Nanobody variants against an EthD domain-containing protein

Target, an EthD domain-containing protein: MTIRVAVCYGQPDDPAAFDEHYERVHIPLASKVPGLTGYTYSKASSLDGSAPPYYSVASLFFPDAETLRAGLTSPEMAAAAGDVPNFATGGATLFTHEEVSVLDVG

Starting nanobody, numbered sequentially along its chain: EVQLVESGGGLVQAGGSLRLSCAASGFISDDEIMGWYRQAPGKQRVVVASILGSEHKYYPDSVKGRFTISRDNAKNTVYLQMNSLKPEDTAVYYCAKMRMAPIGKPHWGQGTQVTVSS

In silico complex, binder last:
């Protein structure tokens, strides 16, 4: 079972400043959250070339609900969350969902 | 629009204490990150204390045991107690808040200077 925490960032005032801080400062903080089995981030694009609803999406992966709860209540998560105002001028939305594998081509 | 006003900065001798206050013009809710941040000349702004709700606090090792964040929701105020101050703590200190769900934007104060002399 894999649980994902999605963090969707709105369009920042200065995308270059967002990217620089996220990669230099935020990723090291968030990578320390205990129990992670994966951590990815990406910049969003719309299929039709229009502005996407979010600038970027980060995914934190946990193996089960107990590990997720421990990670979410950890000092390392508090550190990562406290850093978000430094770069997320367009805001951030966080939610979780369970991954159900439909196809795994290896 | 919510405004944040910091107070309590100033000049202090090494080993001394200061208490910073951050007064918000509107409600502070439990689903917001509140924090204190500092920026020394030529350096990035970094968190020195943050709190989510009433119980989830964070301090980096450089200030842990010396700095304490607290909040008084009835007064819409967040505090930073700074003890055993060192010259390395000299910086402009900022208060910020940000709602995480639904999407919110961060709100920053104007900053207050803390200068620790040796």
């Amino acid at each position: 079972m894999t649980i994902r925490v999605a963090v969707c960032y709105g369009q920042p005032d200065d995308p270059a400043a967002f990217d620089e801080h996220y990669e230099r400062v935020h990723i090291p903080l968030a990578s320390k959250v205990p129990g992670l089995t994966g951590y990815t981030y990406s910049k969003a694009s719309s299929l039709d070339g229009s502005a996407p609803p979010y600038y970027s999406v980060a995914s934190l992966f946990f193996p089960d609900a107990e590990t997720l709860r421990a990670g979410l209540t950890s000092p390392e998560m508090a550190a990562a969350a406290g850093d978000v105002p430094n770069f997320a001028t367009g805001g951030a939305t966080l939610f979780t969902h369970e991954e159900v594998s439909v196809l795994d081509v290896g | 629009e919510v405004q944040l006003v910091e107070s309590g900065g100033g000049l202090v001798q090494a080993g001394g204490s200061l208490r910073l206050s951050c007064a918000a013009s509107g409600f502070i809710s439990d689903d917001e990150i509140m924090g204190w941040y500092r920026q020394a000349p030529g350096k990035q702004r970094v968190v020195v204390a943050s709190i989510l709700g009433s119980e989830h606090k964070y301090y980096p090792d450089s200030v842990k045991g010396r700095f304490t964040i607290s909040r008084d929701n009835a007064k819409n105020t967040v505090y930073l107690q700074m003890n055993s101050l060192k010259p390395e703590d000299t910086a402009v200190y900022y208060c910020a808040k940000m709602r995480m769900a639904p999407i919110g934007k961060p709100h920053w104060g104007q900053g207050t200077q803390v200068t620790v002399s040796s």

All structures and binding outcomes here are computed predictions, and none comes from an assay.

1. Binding after G104Y is predicted to be weaker than with the starting design. In the binder's CDR3, G104 makes a main-chain hydrogen bond with target A92, and with tyrosine there the complex cannot be modelled reliably. Such a close backbone approach may leave little room for a ring. The start remains the incumbent.

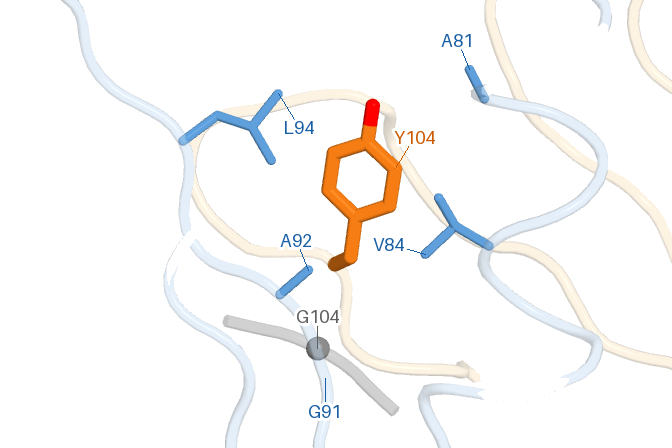
G104Y, with the old side chain in gray, the new one in orange, and target A81, V84, G91, A92 and L94 in blue. Only one of the repeated predictions is pictured each time, with dashes for its possible hydrogen bonds; some don't hold up in repeat predictions, and the text doesn't count them.

2. The complex bearing Y58M is likely to be far looser than the incumbent's. Y58, in the binder's CDR2, lies against target helix residues A78 and A79, whereas the mutant finds no convincing placement. A flat ring probably covers these small alanines better than a flexible methionine can.

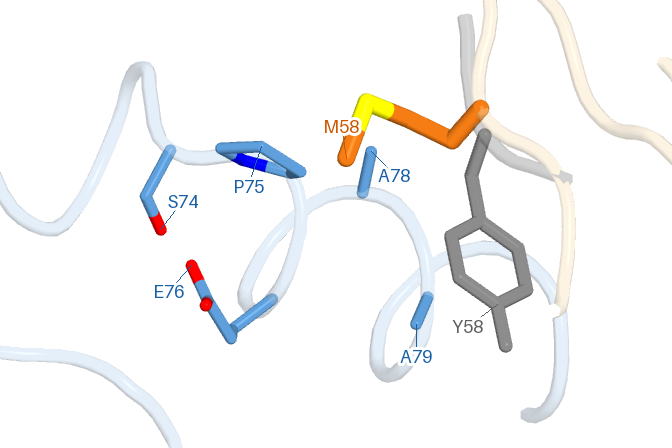
Y58M laid onto the earlier pose, beside target P75, A78 and A79.

3. Next comes H56N, and predicted binding is greatly enhanced by it. The CDR2 histidine simply rests against target T73. Asparagine keeps that contact and hydrogen-bonds to the backbone of target L72, T73 and S74, where a helix gives way to a loop. Binder M100 also picks up target L94. A shorter polar side chain seems to fit this exposed backbone better, and the mutant becomes the incumbent.

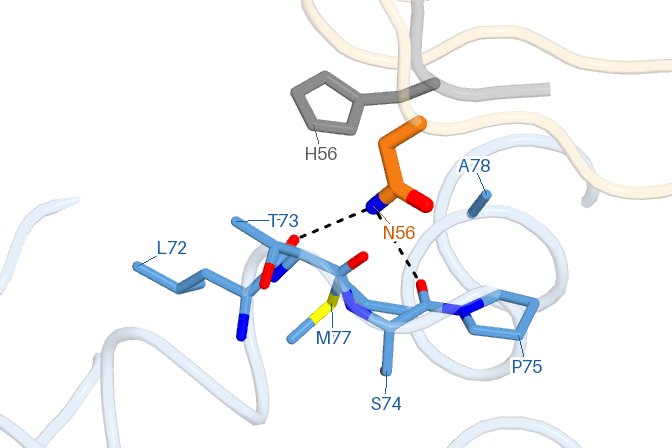
H56N beside target L72, T73, S74 and P75.

4. Swapping in Y58H, M98E and G104R is expected to leave a much weaker binder. In the incumbent, Y58 covers target A78 and A79, G104 pairs with target A92, and M98 in CDR3 sits among target V84, P85, G91 and A92. The mutant has no dependable structure to compare. Placing charges against this largely nonpolar surface is plausibly costly, but the blame cannot be divided among the swaps.

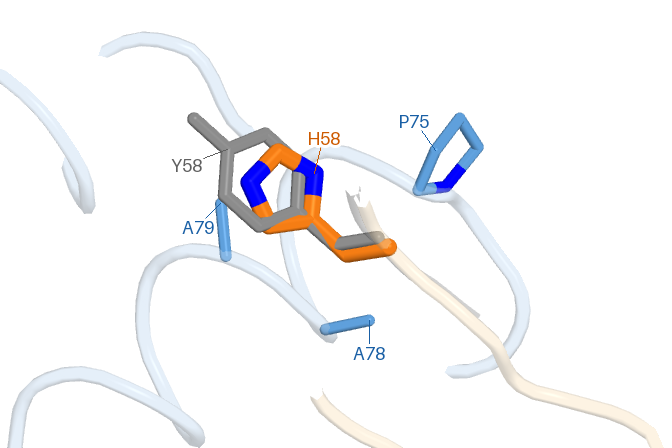
Y58H laid onto the earlier pose, near target P75, A78 and A79.

5. I103L appears, in the model, to improve binding. The CDR3 isoleucine touches target Y54, G91 and T93, with a backbone hydrogen bond to T93. Leucine keeps that bond and the Y54 contact, gives up the other packing, and adds a main-chain bond with target A92. Binder P106 meanwhile loses target T89. Moving the side-chain branch away from the backbone may help the loop pair with the target strand. I103L joins H56N in the incumbent.

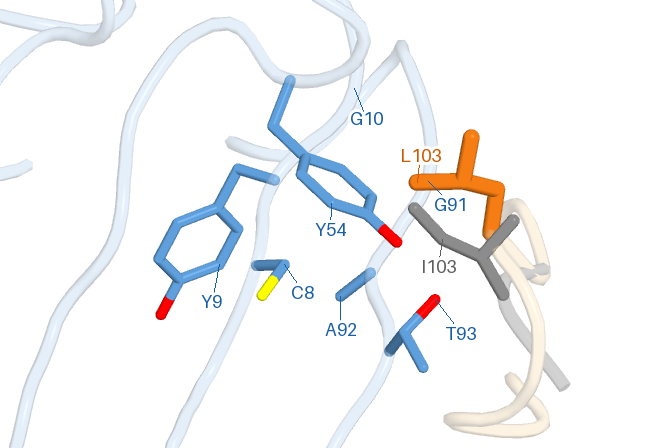
I103L among target Y54, G91, A92 and T93.

6. With G104L included, the binder is predicted to fall far short of the incumbent. Leucine retains glycine's bond with target A92 and adds packing against target V84, A92 and L94. However, the nanobody shifts, and despite new contacts elsewhere, its N56 loses the bonds to target L72 and S74 and the packing against T73. Making room for a side chain at 104 seems to unseat the wider interface.

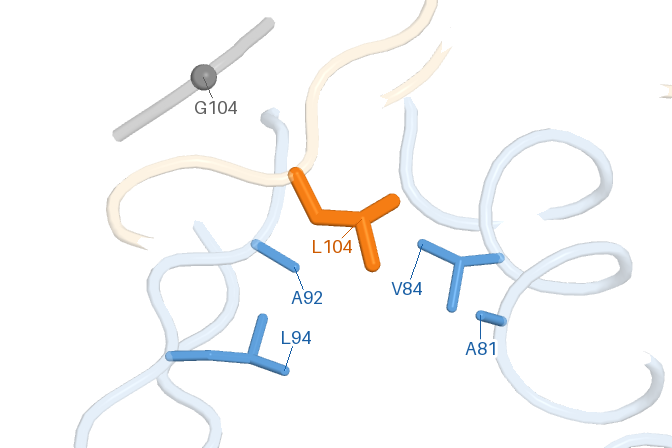
G104L near target V84, A92 and L94, with the old binder laid onto the new pose.

7. Binding after K57R, Y58L and K105Y is computed to be much weaker. In the incumbent, K57 only grazes target P75 and A78, Y58 covers the target's helical alanines, and K105 in CDR3 lies along target G90 and G91. The mutant's placement is too uncertain to interpret. Losing the ring at 58 is a reasonable suspect, given Y58M, though either other swap could contribute.

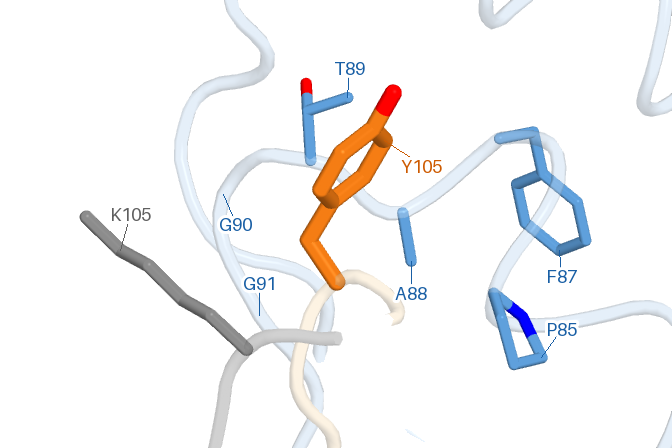
K105Y laid onto the earlier pose, beside target A88, T89, G90 and G91.

8. The complex bearing M98V is predicted to be looser than the incumbent's. Methionine spans target V84, P85, G91 and A92, but valine reaches only P85, and the binder's framework Y37 also loses target N86. Both side chains are hydrophobic, so the missing property is probably the length needed to bridge from the target's helix to its strand.

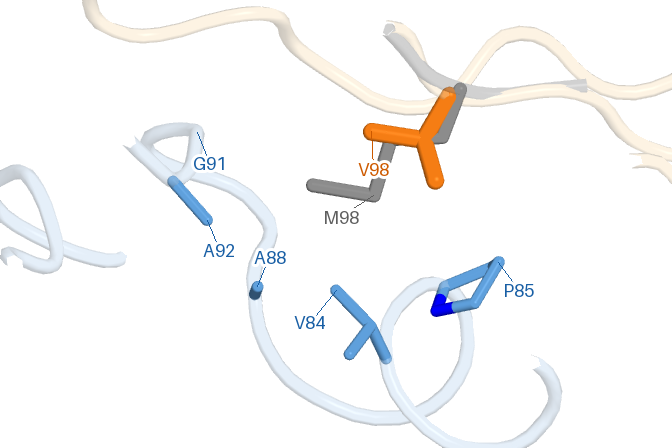
M98V among target V84, P85, G91 and A92.

9. Here M100L, L103Y and P106L are examined together, and modelled binding is sharply diminished. All lie in CDR3. Position 100 still touches target L94 but loses its main-chain bond there, along with target V84 and A92. Y103 leans on target T93 without leucine's backbone bonds or its contact with target Y54, and L106 keeps target P85 but not A88. The binder also shifts. The loop seems to come unpaired from the strand, though no single swap can be held responsible.

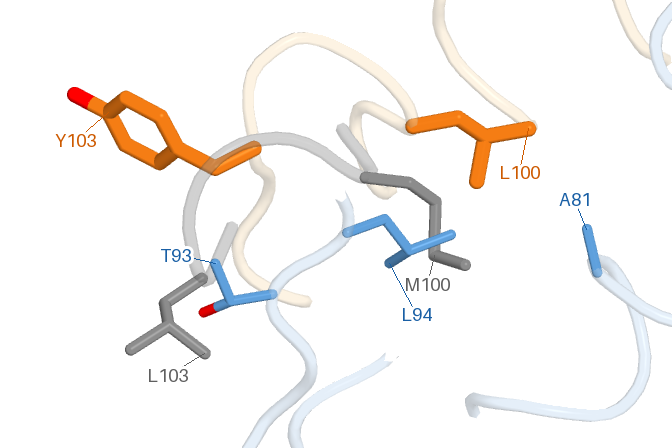
L103Y and M100L near target A81, T93 and L94, with the old binder laid onto the new pose.

10. Swapping in L52I, M98G and M100L is predicted to give a far weaker binder. The incumbent's L52, in CDR2, meets target A78 and A81, while its M98 and M100 together cover target V84, P85, G91, A92 and L94. No trustworthy arrangement emerges for the mutant. Removing the side chain at 98 could well hurt, since shortening it already does, but this mutant does not isolate that effect.

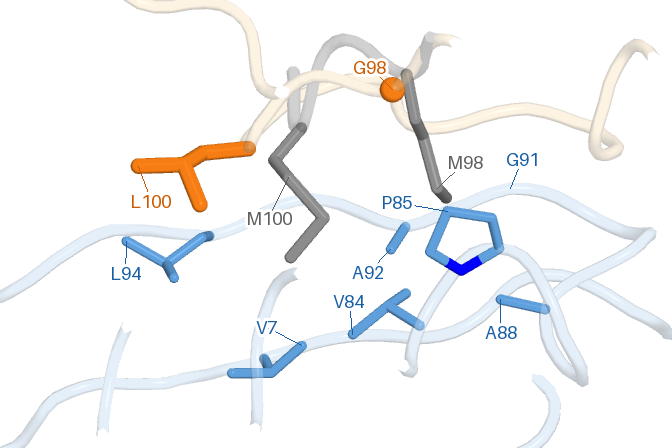
M100L and M98G laid onto the earlier pose, near target V84, P85, A92 and L94.

11. Together, R99M, A101S and P102N appear to impair predicted binding severely. The original CDR3 residues only brush the target strand around A92 and T93. Afterwards, binder M99 has no lasting contact, S101 makes a main-chain bond with target L94, and N102 skims target A92. Binder M100 and L103 gain helix contacts, while binder N56 loses its bonds to target L72 and S74. Residues that hardly meet the target may still govern how the loop sits.

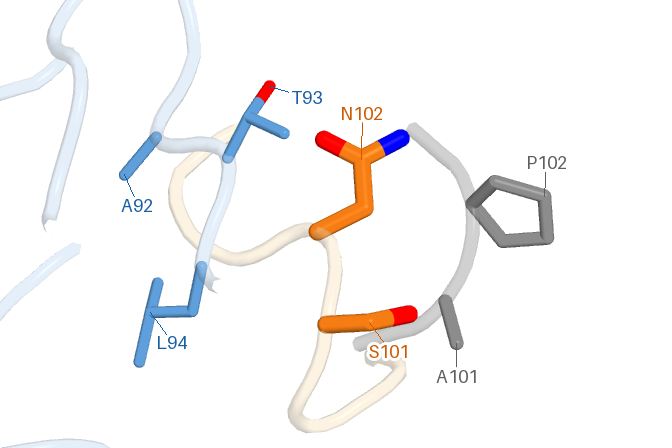
A101S and P102N by target A92, T93 and L94, with the old binder laid onto the new pose.

12. With E32D, M100L and P102R included, the binder is expected to outbind the incumbent. Position 32, in CDR1, has no consistent contact before or after. L100 keeps methionine's packing and main-chain bond with target L94, but lets go of target V84 and A92. Where proline only brushes the strand, R102 makes a backbone hydrogen bond to target T93. Binder A101 gains a main-chain bond with target A92, which binder M98 no longer touches, and binder L103 gains target G10 and G91. Better strand pairing may explain the gain, but the credit belongs to the set, and all three swaps are carried forward.

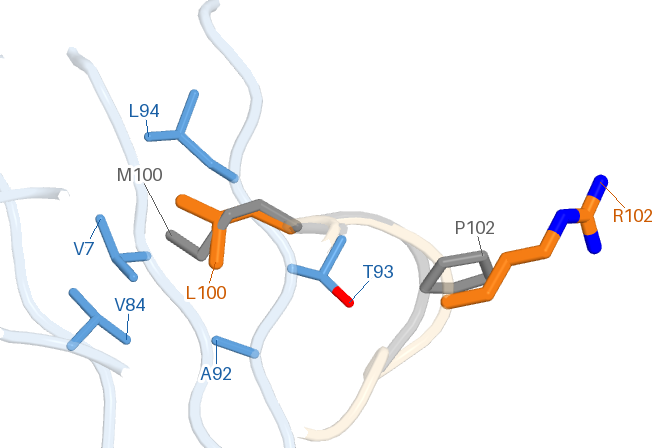
M100L and P102R beside target V84, A92, T93 and L94.

13. Binding after L103Y alone is predicted to be weaker. Tyrosine keeps leucine's contacts with target G10 and Y54 and its bond to T93, and adds a hydrogen bond to the backbone of target P53. However, it stops packing against target G91 and A92, and binder A101 and R102 lose their bonds to the strand. The larger ring apparently gains its new bond at the expense of its neighbours' pairing.

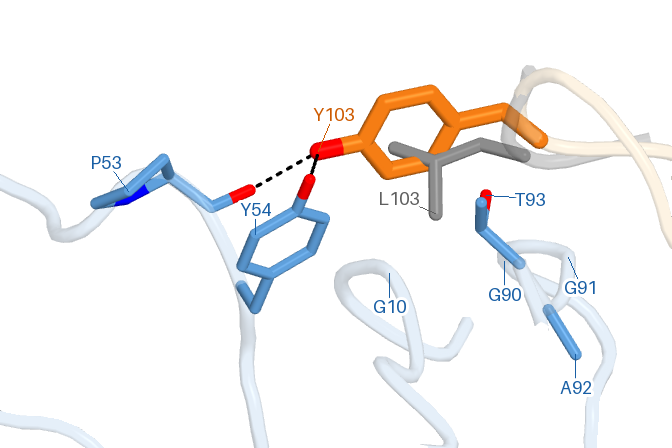
L103Y among target G10, P53, Y54, G91, A92 and T93.

14. The complex bearing N56S is likely to be about as tight as the incumbent's. Serine hydrogen-bonds to the backbone of target T73, without asparagine's packing there or its bonds to target L72 and S74. Those extra bonds therefore seem dispensable, and the advantage over histidine may lie in being small and polar enough to engage T73. The incumbent keeps N56.

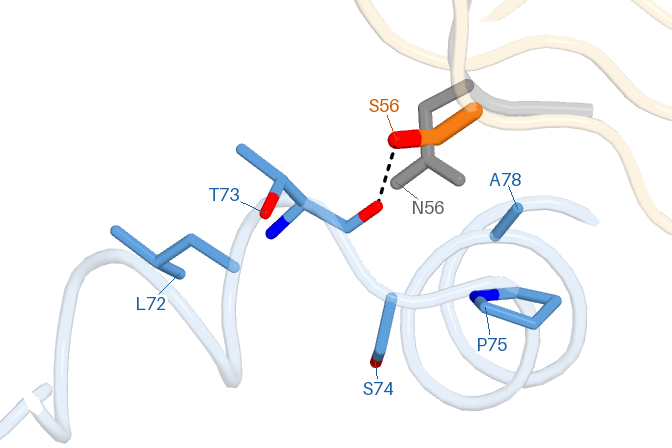
N56S beside target L72, T73 and S74.

15. Here the swap is P106E, and computed binding is greatly diminished by it. Proline nestles against target P85, A88 and T89, while glutamate retains only P85. The binder moves, gaining contacts around target L72 and T73 but losing others, including the bond from its framework Q44 to target R24. A flexible, charged side chain seems a poor substitute for the compact ring.

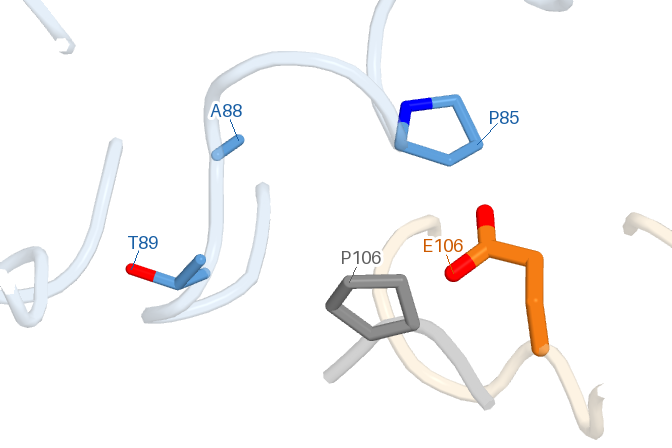
P106E facing target P85, A88 and T89.

16. Swapping in P106L is predicted to leave a much weaker binder. Leucine likewise holds target P85 and loses A88 and T89. Elsewhere, binder Y37, Q44 and M98 lose target N86, R24 and P85, respectively. Since a nonpolar replacement also fares badly, charge alone cannot explain this position. Proline's shape and its restraint on the CDR3 backbone are the likelier requirements.

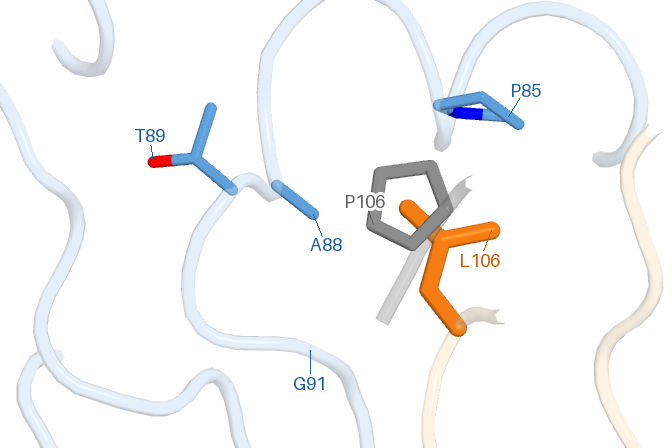
P106L facing target P85, A88, T89 and G91.

17. Y58W appears, in the model, to impair binding. Tryptophan still covers target A78 and A79 and also reaches target L29, but the nanobody is displaced. Its N56 and L100 gain contacts, while its Y37, Q44 and L52 lose target N86, R24 and A81, respectively. The penalty is smaller than for methionine, though on a different background, suggesting that this site prefers a ring of about tyrosine's size.

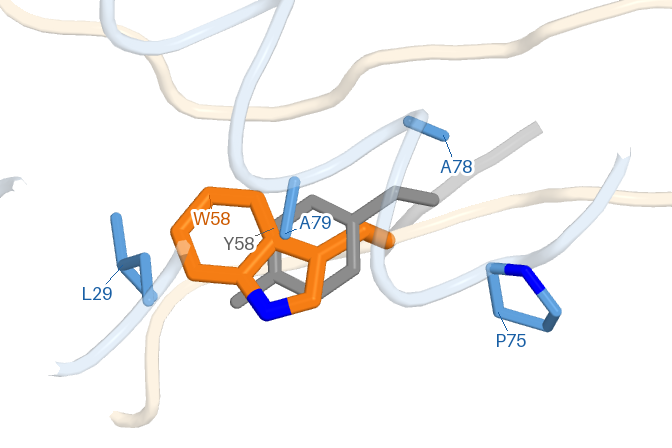
Y58W near target L29, P75, A78 and A79.

The best design overall is mutant 12, which carries E32D, H56N, M100L, P102R and I103L. It is predicted to bind far better than the start, and its interface is modelled with confidence.

Its sequence: EVQLVESGGGLVQAGGSLRLSCAASGFISDDDIMGWYRQAPGKQRVVVASILGSENKYYPDSVKGRFTISRDNAKNTVYLQMNSLKPEDTAVYYCAKMRLARLGKPHWGQGTQVTVSS

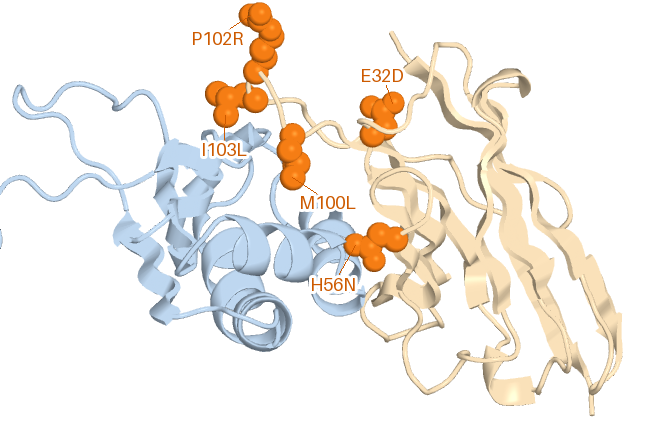
The final complex, with the target in pale blue, the binder in pale orange and the side chains that differ from the start as orange spheres.

The predictions favor a binder that engages both the target's helical stretch from L72 to N86 and its strand from A92 to L94. On the helical side, they favor a small polar residue at binder position 56, asparagine or serine, to meet exposed backbone, and tyrosine at 58 over target A78 and A79. Binder I33, Y37, Q44, S50, L52 and W108 add supporting contacts, although none is varied alone.

In CDR3, they favor methionine's reach at 98, leucine at 103, glycine at 104 and proline at 106. Much of this loop's hold on the strand comes through backbone hydrogen bonds, so its side chains probably need to let the main chain lie close. Binder L100 and R102 suit that arrangement, though they are favored only as a set with D32.

The changes to avoid are bulk at binder position 104, a short side chain at 98, tyrosine at 103, replacing the proline at 106, and removing or enlarging the ring at 58. Against this target, an added local contact is a poor guide to predicted binding when it comes with a shifted nanobody or lost strand pairing.